# Editing a nanobody against a bacterial DUF1554 protein

The starting design is a nanobody that rests all three CDR loops on its target, a bacterial DUF1554 domain-containing protein.

Target: MKQHIFLLAAMAALGVVSSDRGQSIGAEGAQASPAMSFFVTSTGSKTANLGGLRGADKVCRDLASAVGLGNKTWRAYLSAERDPDNGNKPTDARSRIGTGPWSNAKGVVVAKDLDELHARKGDADVFLDERGQRVPGQWPDSPKPTVHDILTGSTADGRVMAGKTCNDWTSEASDQQAQVGHSDGLGPGGDPSGRYAIWNSSHENGSCADTAPRGGAGRIYCFAAK

Starting design: QVQLVESGGGLVQAGGSLRLSCAASGLTFSLFGVGWFRQAPGKEREFVAAIYDHGFTKYADSVKGRFTISRDNSKNTQYLQMNSLKPEDTAVYYCAASLGDEDLVLENVDYWGQGTQVTVSS

Predicted structure:
Amino acid sequence: MKQHIFLLAAMAALGVVSSDRGQSIGAEGAQASPAMSFFVTSTGSKTANLGGLRGADKVCRDLASAVGLGNKTWRAYLSAERDPDNGNKPTDARSRIGTGPWSNAKGVVVAKDLDELHARKGDADVFLDERGQRVPGQWPDSPKPTVHDILTGSTADGRVMAGKTCNDWTSEASDQQAQVGHSDGLGPGGDPSGRYAIWNSSHENGSCADTAPRGGAGRIYCFAAK
Amino acid sequence: QVQLVESGGGLVQAGGSLRLSCAASGLTFSLFGVGWFRQAPGKEREFVAAIYDHGFTKYADSVKGRFTISRDNSKNTQYLQMNSLKPEDTAVYYCAASLGDEDLVLENVDYWGQGTQVTVSS
């Protein structure tokens, strides 16, 4: 499915005169669309210790700031089993990200609301990083290694998956693990379960000590919660 | 260091059976797509069978119904049971593994075993 909807890349501000301080505009470099409210992080983590939900949210904010959108309220799409900012109760990833709509770095709408978001499949041309690049995965001619495993700790419906959050994103233990999804919705073909198409909940990653072996890099999804 | 070591090849009469084994070290088979390819003299290496992390299996059309792939996670070993063997099954059989949740196809194989010869006489 891929070809559908895009082609609407809005050019972001360019920097020219010294940005100087922030308003000069040049015509260089790709910038995120001002409408960007969703991205896959372009950087990762060797382990699943992200510093908890707060550390992960900081990664989202820092990457968004690097492309000029740090003033939105960015939240990582991660569930936690005992969230210190929620009275040590569970927090579902879907509850952290607002209600949509969300658009990627090229201005393409990812989903209009939570129901549409959790009903769609992964897609390499939609689930882009904050600079508008496709995440290396199993789409044709993708670079290796595959890094389409994105940490979520969540069910397909965006709710906490107990035992699959790497101790709420603080673990580096090899005998603990995280649930991941496939940002491109791809994997071995012909599987009747359809599990590989699920952008937020395909399988577990096998280890909190090393996010790479099953096809990841410790990347996360970031959403603007308004 | 990843090593894949095949065993169980040999000479067998047409209609007979063999079971190939592949034991892995440095790689946990249950986490990846693993399986078998074969290469007959003068031919390209071709896919035979795969088993994936959740137990889903695939087979080449030429072996469906006759070959069965399985694994024993406690021994980190996969098996290919080959029944009703035909002379055209004669080949070197290679254990293979693919990382990253990829289809087990020739261009996606990350690790190969050394191969074990299967010869089916008529």
């Amino acid at each position: 499915m891929k070809q559908h909807i895009f082609l609407l890349a809005a050019m972001a501000a360019l920097g020219v005169v010294s940005s100087d301080r922030g308003q000069s505009i040049g015509a260089e470099g790709a910038q995120a669309s001002p409408a960007m409210s969703f991205f896959v992080t372009s950087t990762g983590s060797k382990t699943a210790n992200l510093g908890g939900l707060r550390g992960a949210d900081k990664v989202c904010r820092d990457l968004a700031s690097a492309v000029g959108l740090g003033n939105k309220t960015w939240r990582a799409y991660l569930s936690a089993e005992r969230d210190p900012d929620n009275g040590n109760k569970p927090t579902d990833a879907r509850s952290r990200i607002g209600t949509g709509p969300w658009s990627n770095a090229k201005g393409v709408v990812v989903a209009k609301d939570l129901d549409e978001l959790h009903a769609r499949k992964g897609d390499a041309d939609v689930f882009l990083d904050e600079r508008g690049q496709r995440v290396p995965g199993q789409w044709p001619d993708s670079p290796k290694p595959t890094v389409h495993d994105i940490l979520t700790g969540s069910t397909a419906d965006g709710r906490v998956m107990a035992g699959k959050t790497c101790n709420d994103w603080t673990s580096e233990a090899s005998d603990q693990q995280a649930q991941v999804g496939h940002s491109d919705g791809l994997g071995p073909g012909g599987d009747p379960s359809g599990r590989y198409a699920i952008w937020n909940s395909s399988h577990e990653n096998g280890s909190c000590a090393d996010t790479a072996p099953r096809g990841g890099a410790g990347r996360i999804y970031c959403f603007a919660a308004k | 260091q990843v090593q894949l070591v095949e065993s169980g090849g040999g000479l067998v009469q047409a209609g007979g059976s063999l079971r190939l084994s592949c034991a892995a070290s440095g790689l946990t088979f249950s986490l990846f797509g693993v399986g078998w390819f074969r290469q007959a003299p003068g031919k390209e290496r071709e896919f035979v069978a795969a088993i994936y992390d959740h137990g889903f299996t695939k087979y080449a059309d030429s072996v469906k119904g006759r070959f069965t792939i399985s694994r024993d996670n406690s021994k980190n070993t996969q098996y290919l049971q080959m029944n009703s063997l035909k002379p055209e099954d004669t080949a070197v059989y290679y254990c293979a593994a693919s990382l990253g949740d990829e289809d087990l196809v020739l261009e996606n194989v990350d690790y190969w075993g050394q191969g074990t010869q299967v010869t089916v006489s008529s």

Numbering runs sequentially along each chain, with no antibody scheme. CDR1 lies against target P213 and R214. CDR2 covers the target's P188–P192 loop and helical R195 and Y196, while an acidic stretch of CDR3 reaches target Q138, H182 and H203. Every structure and outcome here is computed, not measured.

## 1. E102T

In CDR3, E102 touches target Q138, hydrogen-bonds to T146 and forms a salt bridge with K144. Does the E102T mutant bind more tightly than the starting design?

Yes, the prediction is tighter binding, making this the working design. T102 loses the K144 and T146 links but hydrogen-bonds to Q138, which may suit a shorter polar side chain.

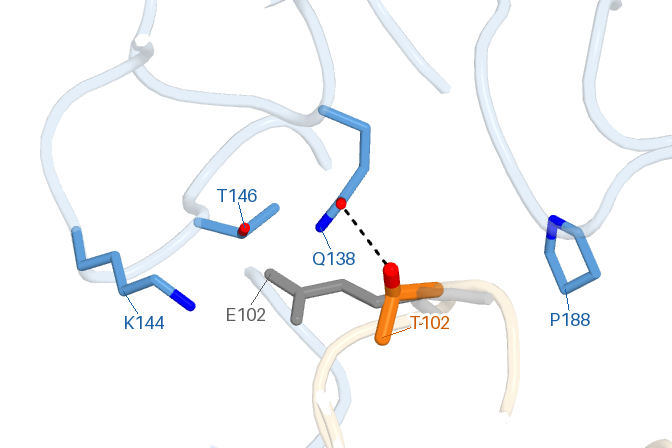
E102T beside target Q138, K144 and T146, with the old side chain gray, the new orange and target residues blue. In every panel, a dashed line is a polar contact in that particular model; some don't hold up in repeat predictions, and the text doesn't count them.

## 2. F32Y+D53E+G100E

Binder F32 touches target P213 and R214, binder D53 pairs with target R195 and R214, and binder G100's backbone bonds to target Q138. True or false: F32Y+D53E+G100E changes binding very little.

False; predicted binding deteriorates. E100 bonds to target T146, but binder E53 and H54 lose their bonds to R195. The longer acid may fit poorly, though no edit is isolated.

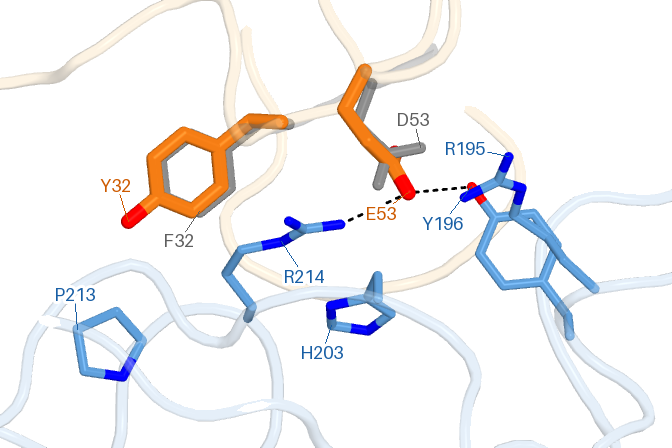
D53E and F32Y near target R195, Y196, P213 and R214.

## 3. D53W+D101T

Like D53, binder D101 pairs with target R214; it also hydrogen-bonds to target H182 and H203. Does D53W+D101T hurt or help?

It hurts predicted binding badly, and the nanobody cannot be placed reliably. Removing two acids beside an arginine is a plausible cause, as is tryptophan's bulk.

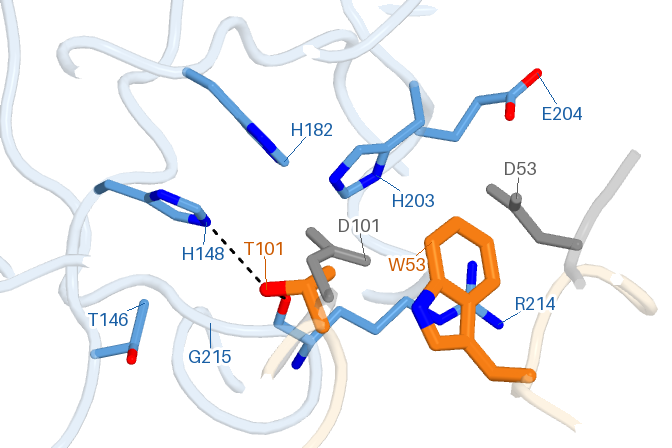
D101T and D53W with target H182, H203 and R214.

## 4. F32T+T102V

Binder F32 leans on target P213 and R214, and binder T102 hydrogen-bonds to target Q138. Does F32T+T102V bind more tightly than the working design?

No, less tightly, as modelled. T32 makes no lasting contact, and V102 touches Q138 without a hydroxyl to bond with. Either loss could be responsible.

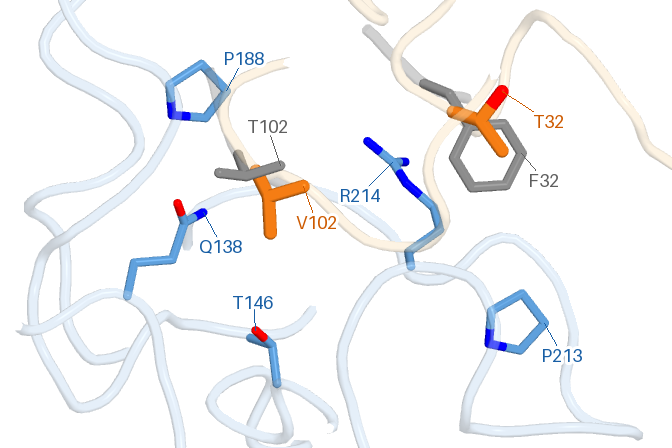
T102V and F32T with target Q138, P213 and R214.

## 5. D53F+D103K

Binder D53 pairs with target R195 and R214, while CDR3's D103 touches target P188 and bonds to G189's backbone. True or false: D53F+D103K makes little difference.

False; computed binding deteriorates sharply, with no trustworthy pose. Losing two acids and adding a lysine probably suits these arginines poorly.

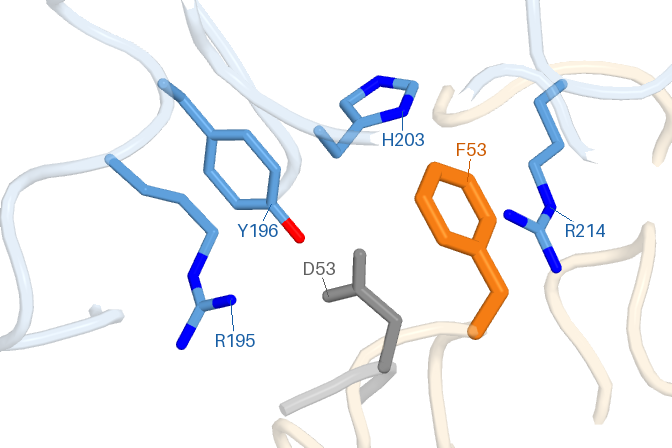
D53F among target R195, Y196, H203 and R214.

## 6. F29S

F29, in CDR1, has no stable contact with the target. Does F29S hurt or help?

It helps predicted binding and is kept. The backbone of S29 bonds to target R214 in place of binder L31's. Binder F32 leaves target P213 and gains P188, Y196 and H203, suggesting that removing a bulky ring lets CDR1 resettle.

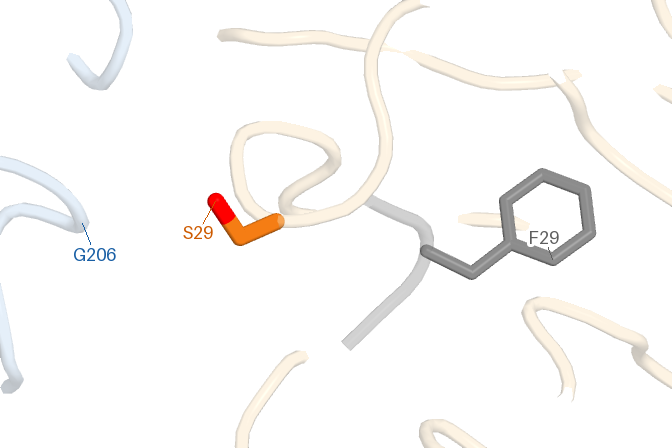
F29S near target G206, with the old binder laid onto the new pose.

## 7. L99H+D103E+L106V

Within CDR3, L99 grazes target P213 and R214, D103 meets target P188 and G189, and L106 has no regular partner. Does L99H+D103E+L106V tighten binding?

Yes, in the prediction, and all three edits carry forward. H99 rests against P213, while E103 keeps the G189 bond but leaves P188. Ring-to-proline packing may contribute, though the credit cannot be divided.

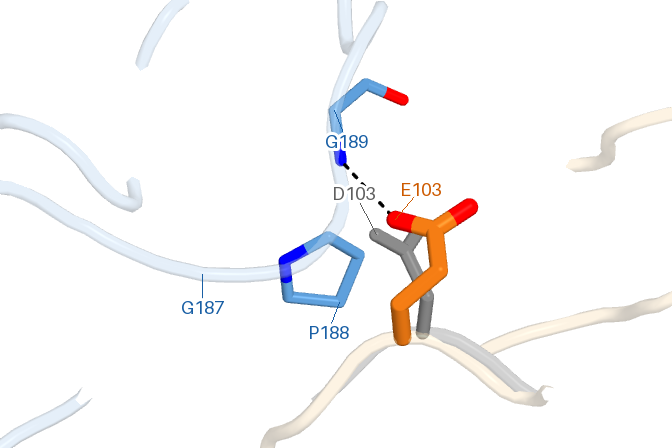
D103E beside target G187, P188 and G189.

## 8. F56Y

CDR2's F56 lies along target G189 through P192. True or false: F56Y hardly changes binding.

False; modelled binding deteriorates. Yet Y56 keeps the packing and adds hydrogen bonds to that loop's backbone, so the contacts do not explain the result.

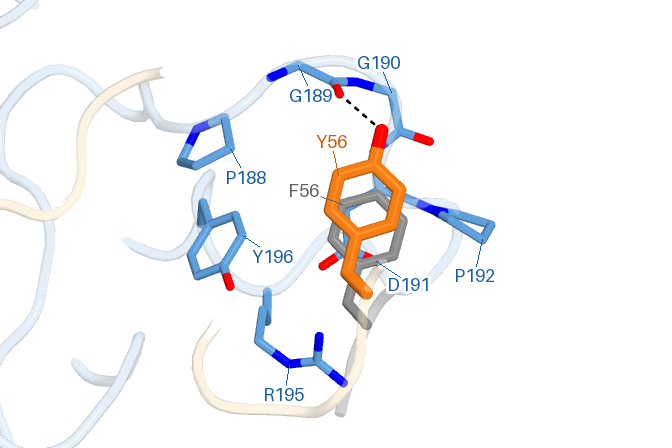
F56Y along target P188 through P192.

## 9. L31I+V105T

Binder L31 only brushes target R214, and binder V105 makes no persistent contact. Does L31I+V105T hurt or help?

Neither; predicted binding is about the same, and the working design stands. I31 bonds to R214 through its backbone as binder S30 loses a bond there, perhaps an even trade. T105 finds no partner.

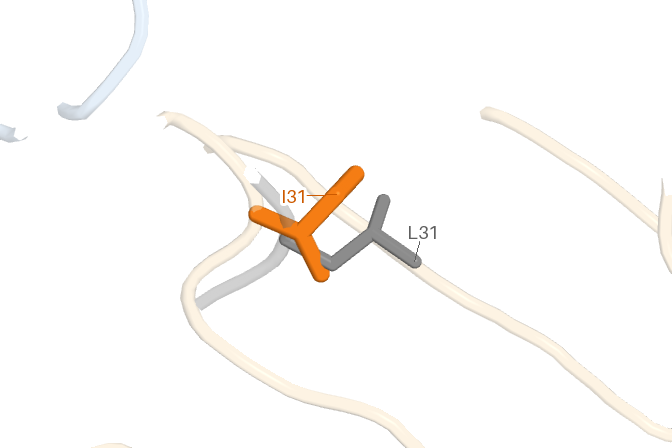
L31I, with no target residue close enough to draw.

## 10. H54F

CDR2's H54 hydrogen-bonds to target D191 and Y196 and nestles against R195. Does the H54F mutant bind more tightly?

No, it is predicted to bind far less tightly. F54 touches target R195 and H203 but lacks histidine's ring nitrogens, and binder D53 also loses its Y196 bond. This site appears to need polar bonds as well as a ring.

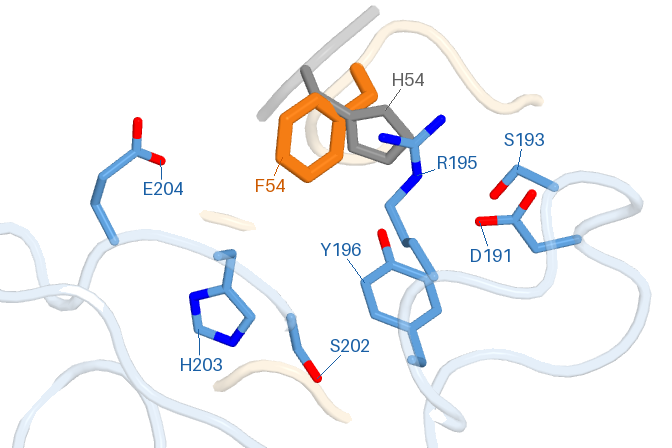
H54F among target D191, R195, Y196 and H203.

## 11. T28I+T102E

CDR1's T28 has no settled contact, and binder T102 now merely rests on target Q138. True or false: T28I+T102E changes binding very little.

False; computed binding improves, and both edits stay. E102 regains target T146. I28 makes no lasting contact, but neighbouring S29 and S30 gain backbone bonds to target R214. Since threonine beats glutamate in the first mutant, the gain may come from I28 or from the changed surroundings.

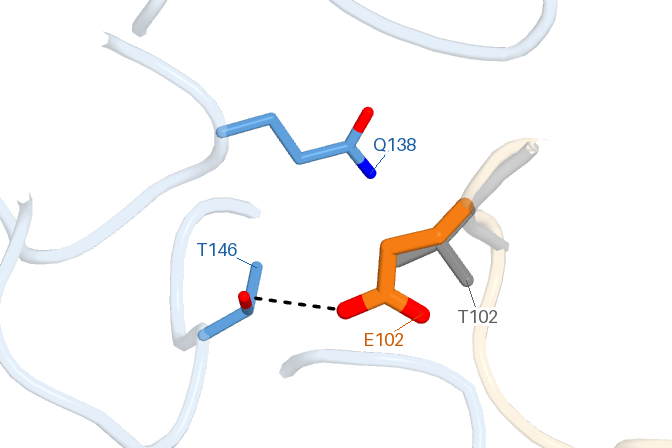
T102E beside target Q138 and T146.

## 12. D53F+F56Y

Binder D53 now bonds only to target Y196, and binder F56 still covers target G189–P192. Does D53F+F56Y hurt or help?

It hurts predicted binding. F53 trades the Y196 bond for contact with target E204 and R214, and Y56 again bonds to the loop's backbone. F56Y already loses alone, so D53F's share is uncertain.

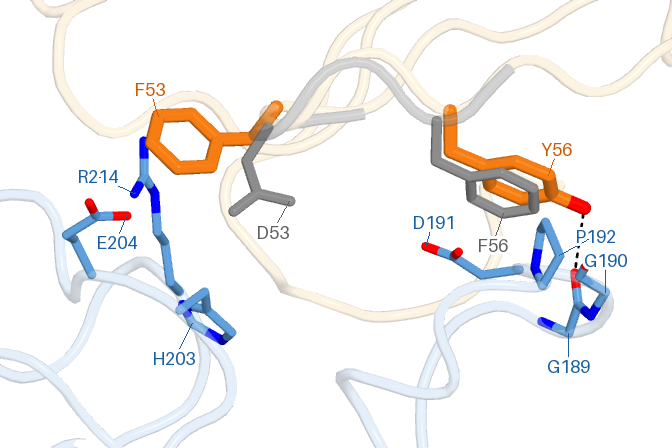
F56Y and D53F with target G189–P192, E204 and R214.

## 13. H54W

Binder H54 still links target D191 and Y196. Does H54W bind more tightly than the working design?

No, expected binding is far weaker, and no dependable pose emerges. Tryptophan is probably too large to reproduce histidine's bonds.

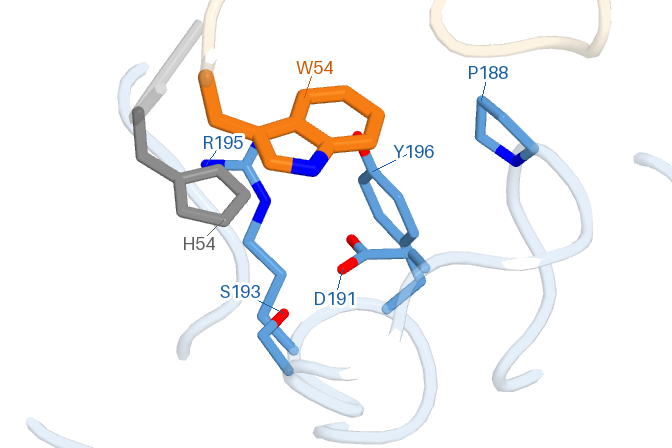
H54W near target D191, R195 and Y196.

## 14. H54F+H99L

Binder H54 bonds to target D191 and Y196, and binder H99 sits on target P213. True or false: H54F+H99L leaves binding nearly unchanged.

False; modelled binding deteriorates greatly. F54 again forfeits both bonds, and L99 only skims P213. The earlier loss with H54F alone suggests it is the main cause.

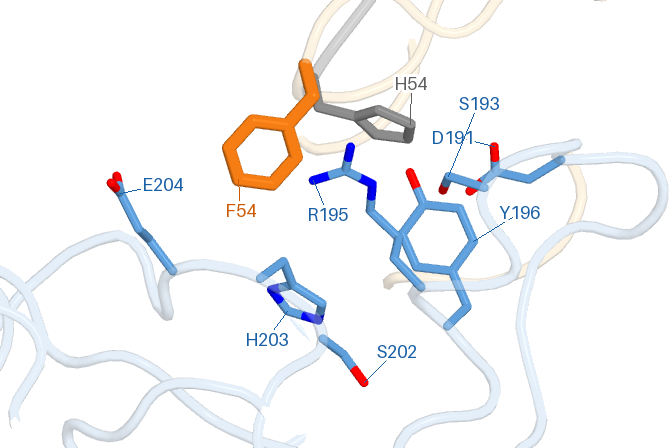
H54F with target D191, R195, Y196 and H203.

## 15. H54F+G100S

Binder G100 bonds backbone to backbone with target P213, while binder H54 holds target D191 and Y196. Does H54F+G100S hurt or help?

It hurts predicted binding, though less severely than the other H54F mutants. F54 loses histidine's bonds and S100 scarcely reaches P213. A new salt bridge from binder E102 to target K144 may soften the loss.

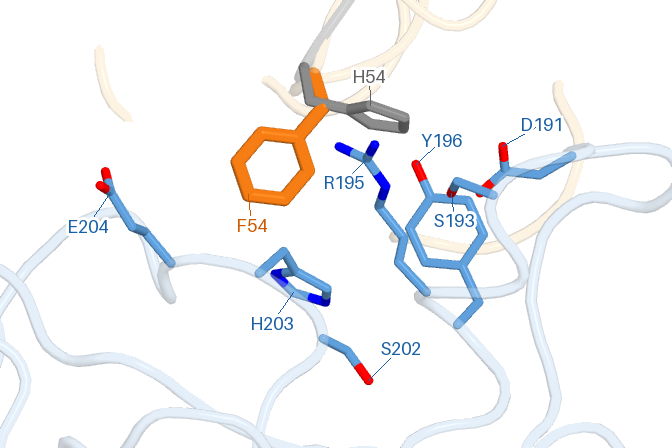
H54F beside target D191, Y196 and H203.

## What the target wants

The best design is mutant 11, carrying T28I+F29S+L99H+D103E+L106V relative to the start. It is predicted to bind far better than the starting design, with a confidently modelled interface.

Final design: QVQLVESGGGLVQAGGSLRLSCAASGLISSLFGVGWFRQAPGKEREFVAAIYDHGFTKYADSVKGRFTISRDNSKNTQYLQMNSLKPEDTAVYYCAASHGDEELVVENVDYWGQGTQVTVSS

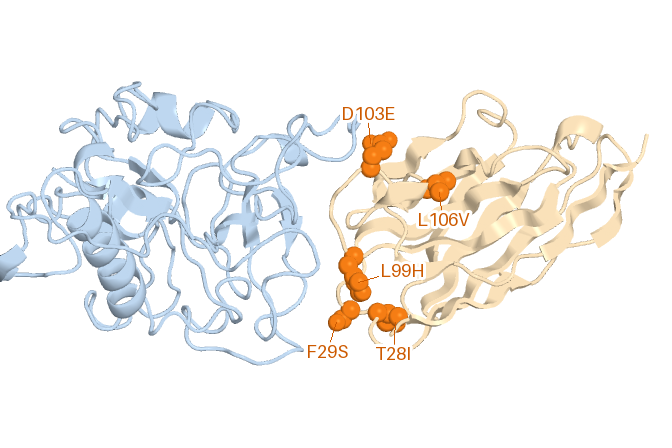
The final complex, with the target pale blue, the binder pale orange and side chains that differ from the start as orange spheres.

In CDR2, the predictions favor histidine at 54 for target D191 and Y196, aspartate at 53, and phenylalanine at 56 on the target's glycine-rich loop. In CDR1, they favor a small serine at 29, backbone bonds to target R214, and phenylalanine at 32. The favored CDR3 sets H99 and G100 against target P213, followed by three acids: D101 among the target's histidines, E102 at target Q138 and T146, and E103 at target G189. The evidence is cleanest at binder positions 29, 54 and 56; most other preferences rest on combined edits, and 102 can also take threonine.

The predictions disfavor phenylalanine or tryptophan at 54, tyrosine at 56, and combinations that put an aromatic ring at 53, especially when a CDR3 acid goes too.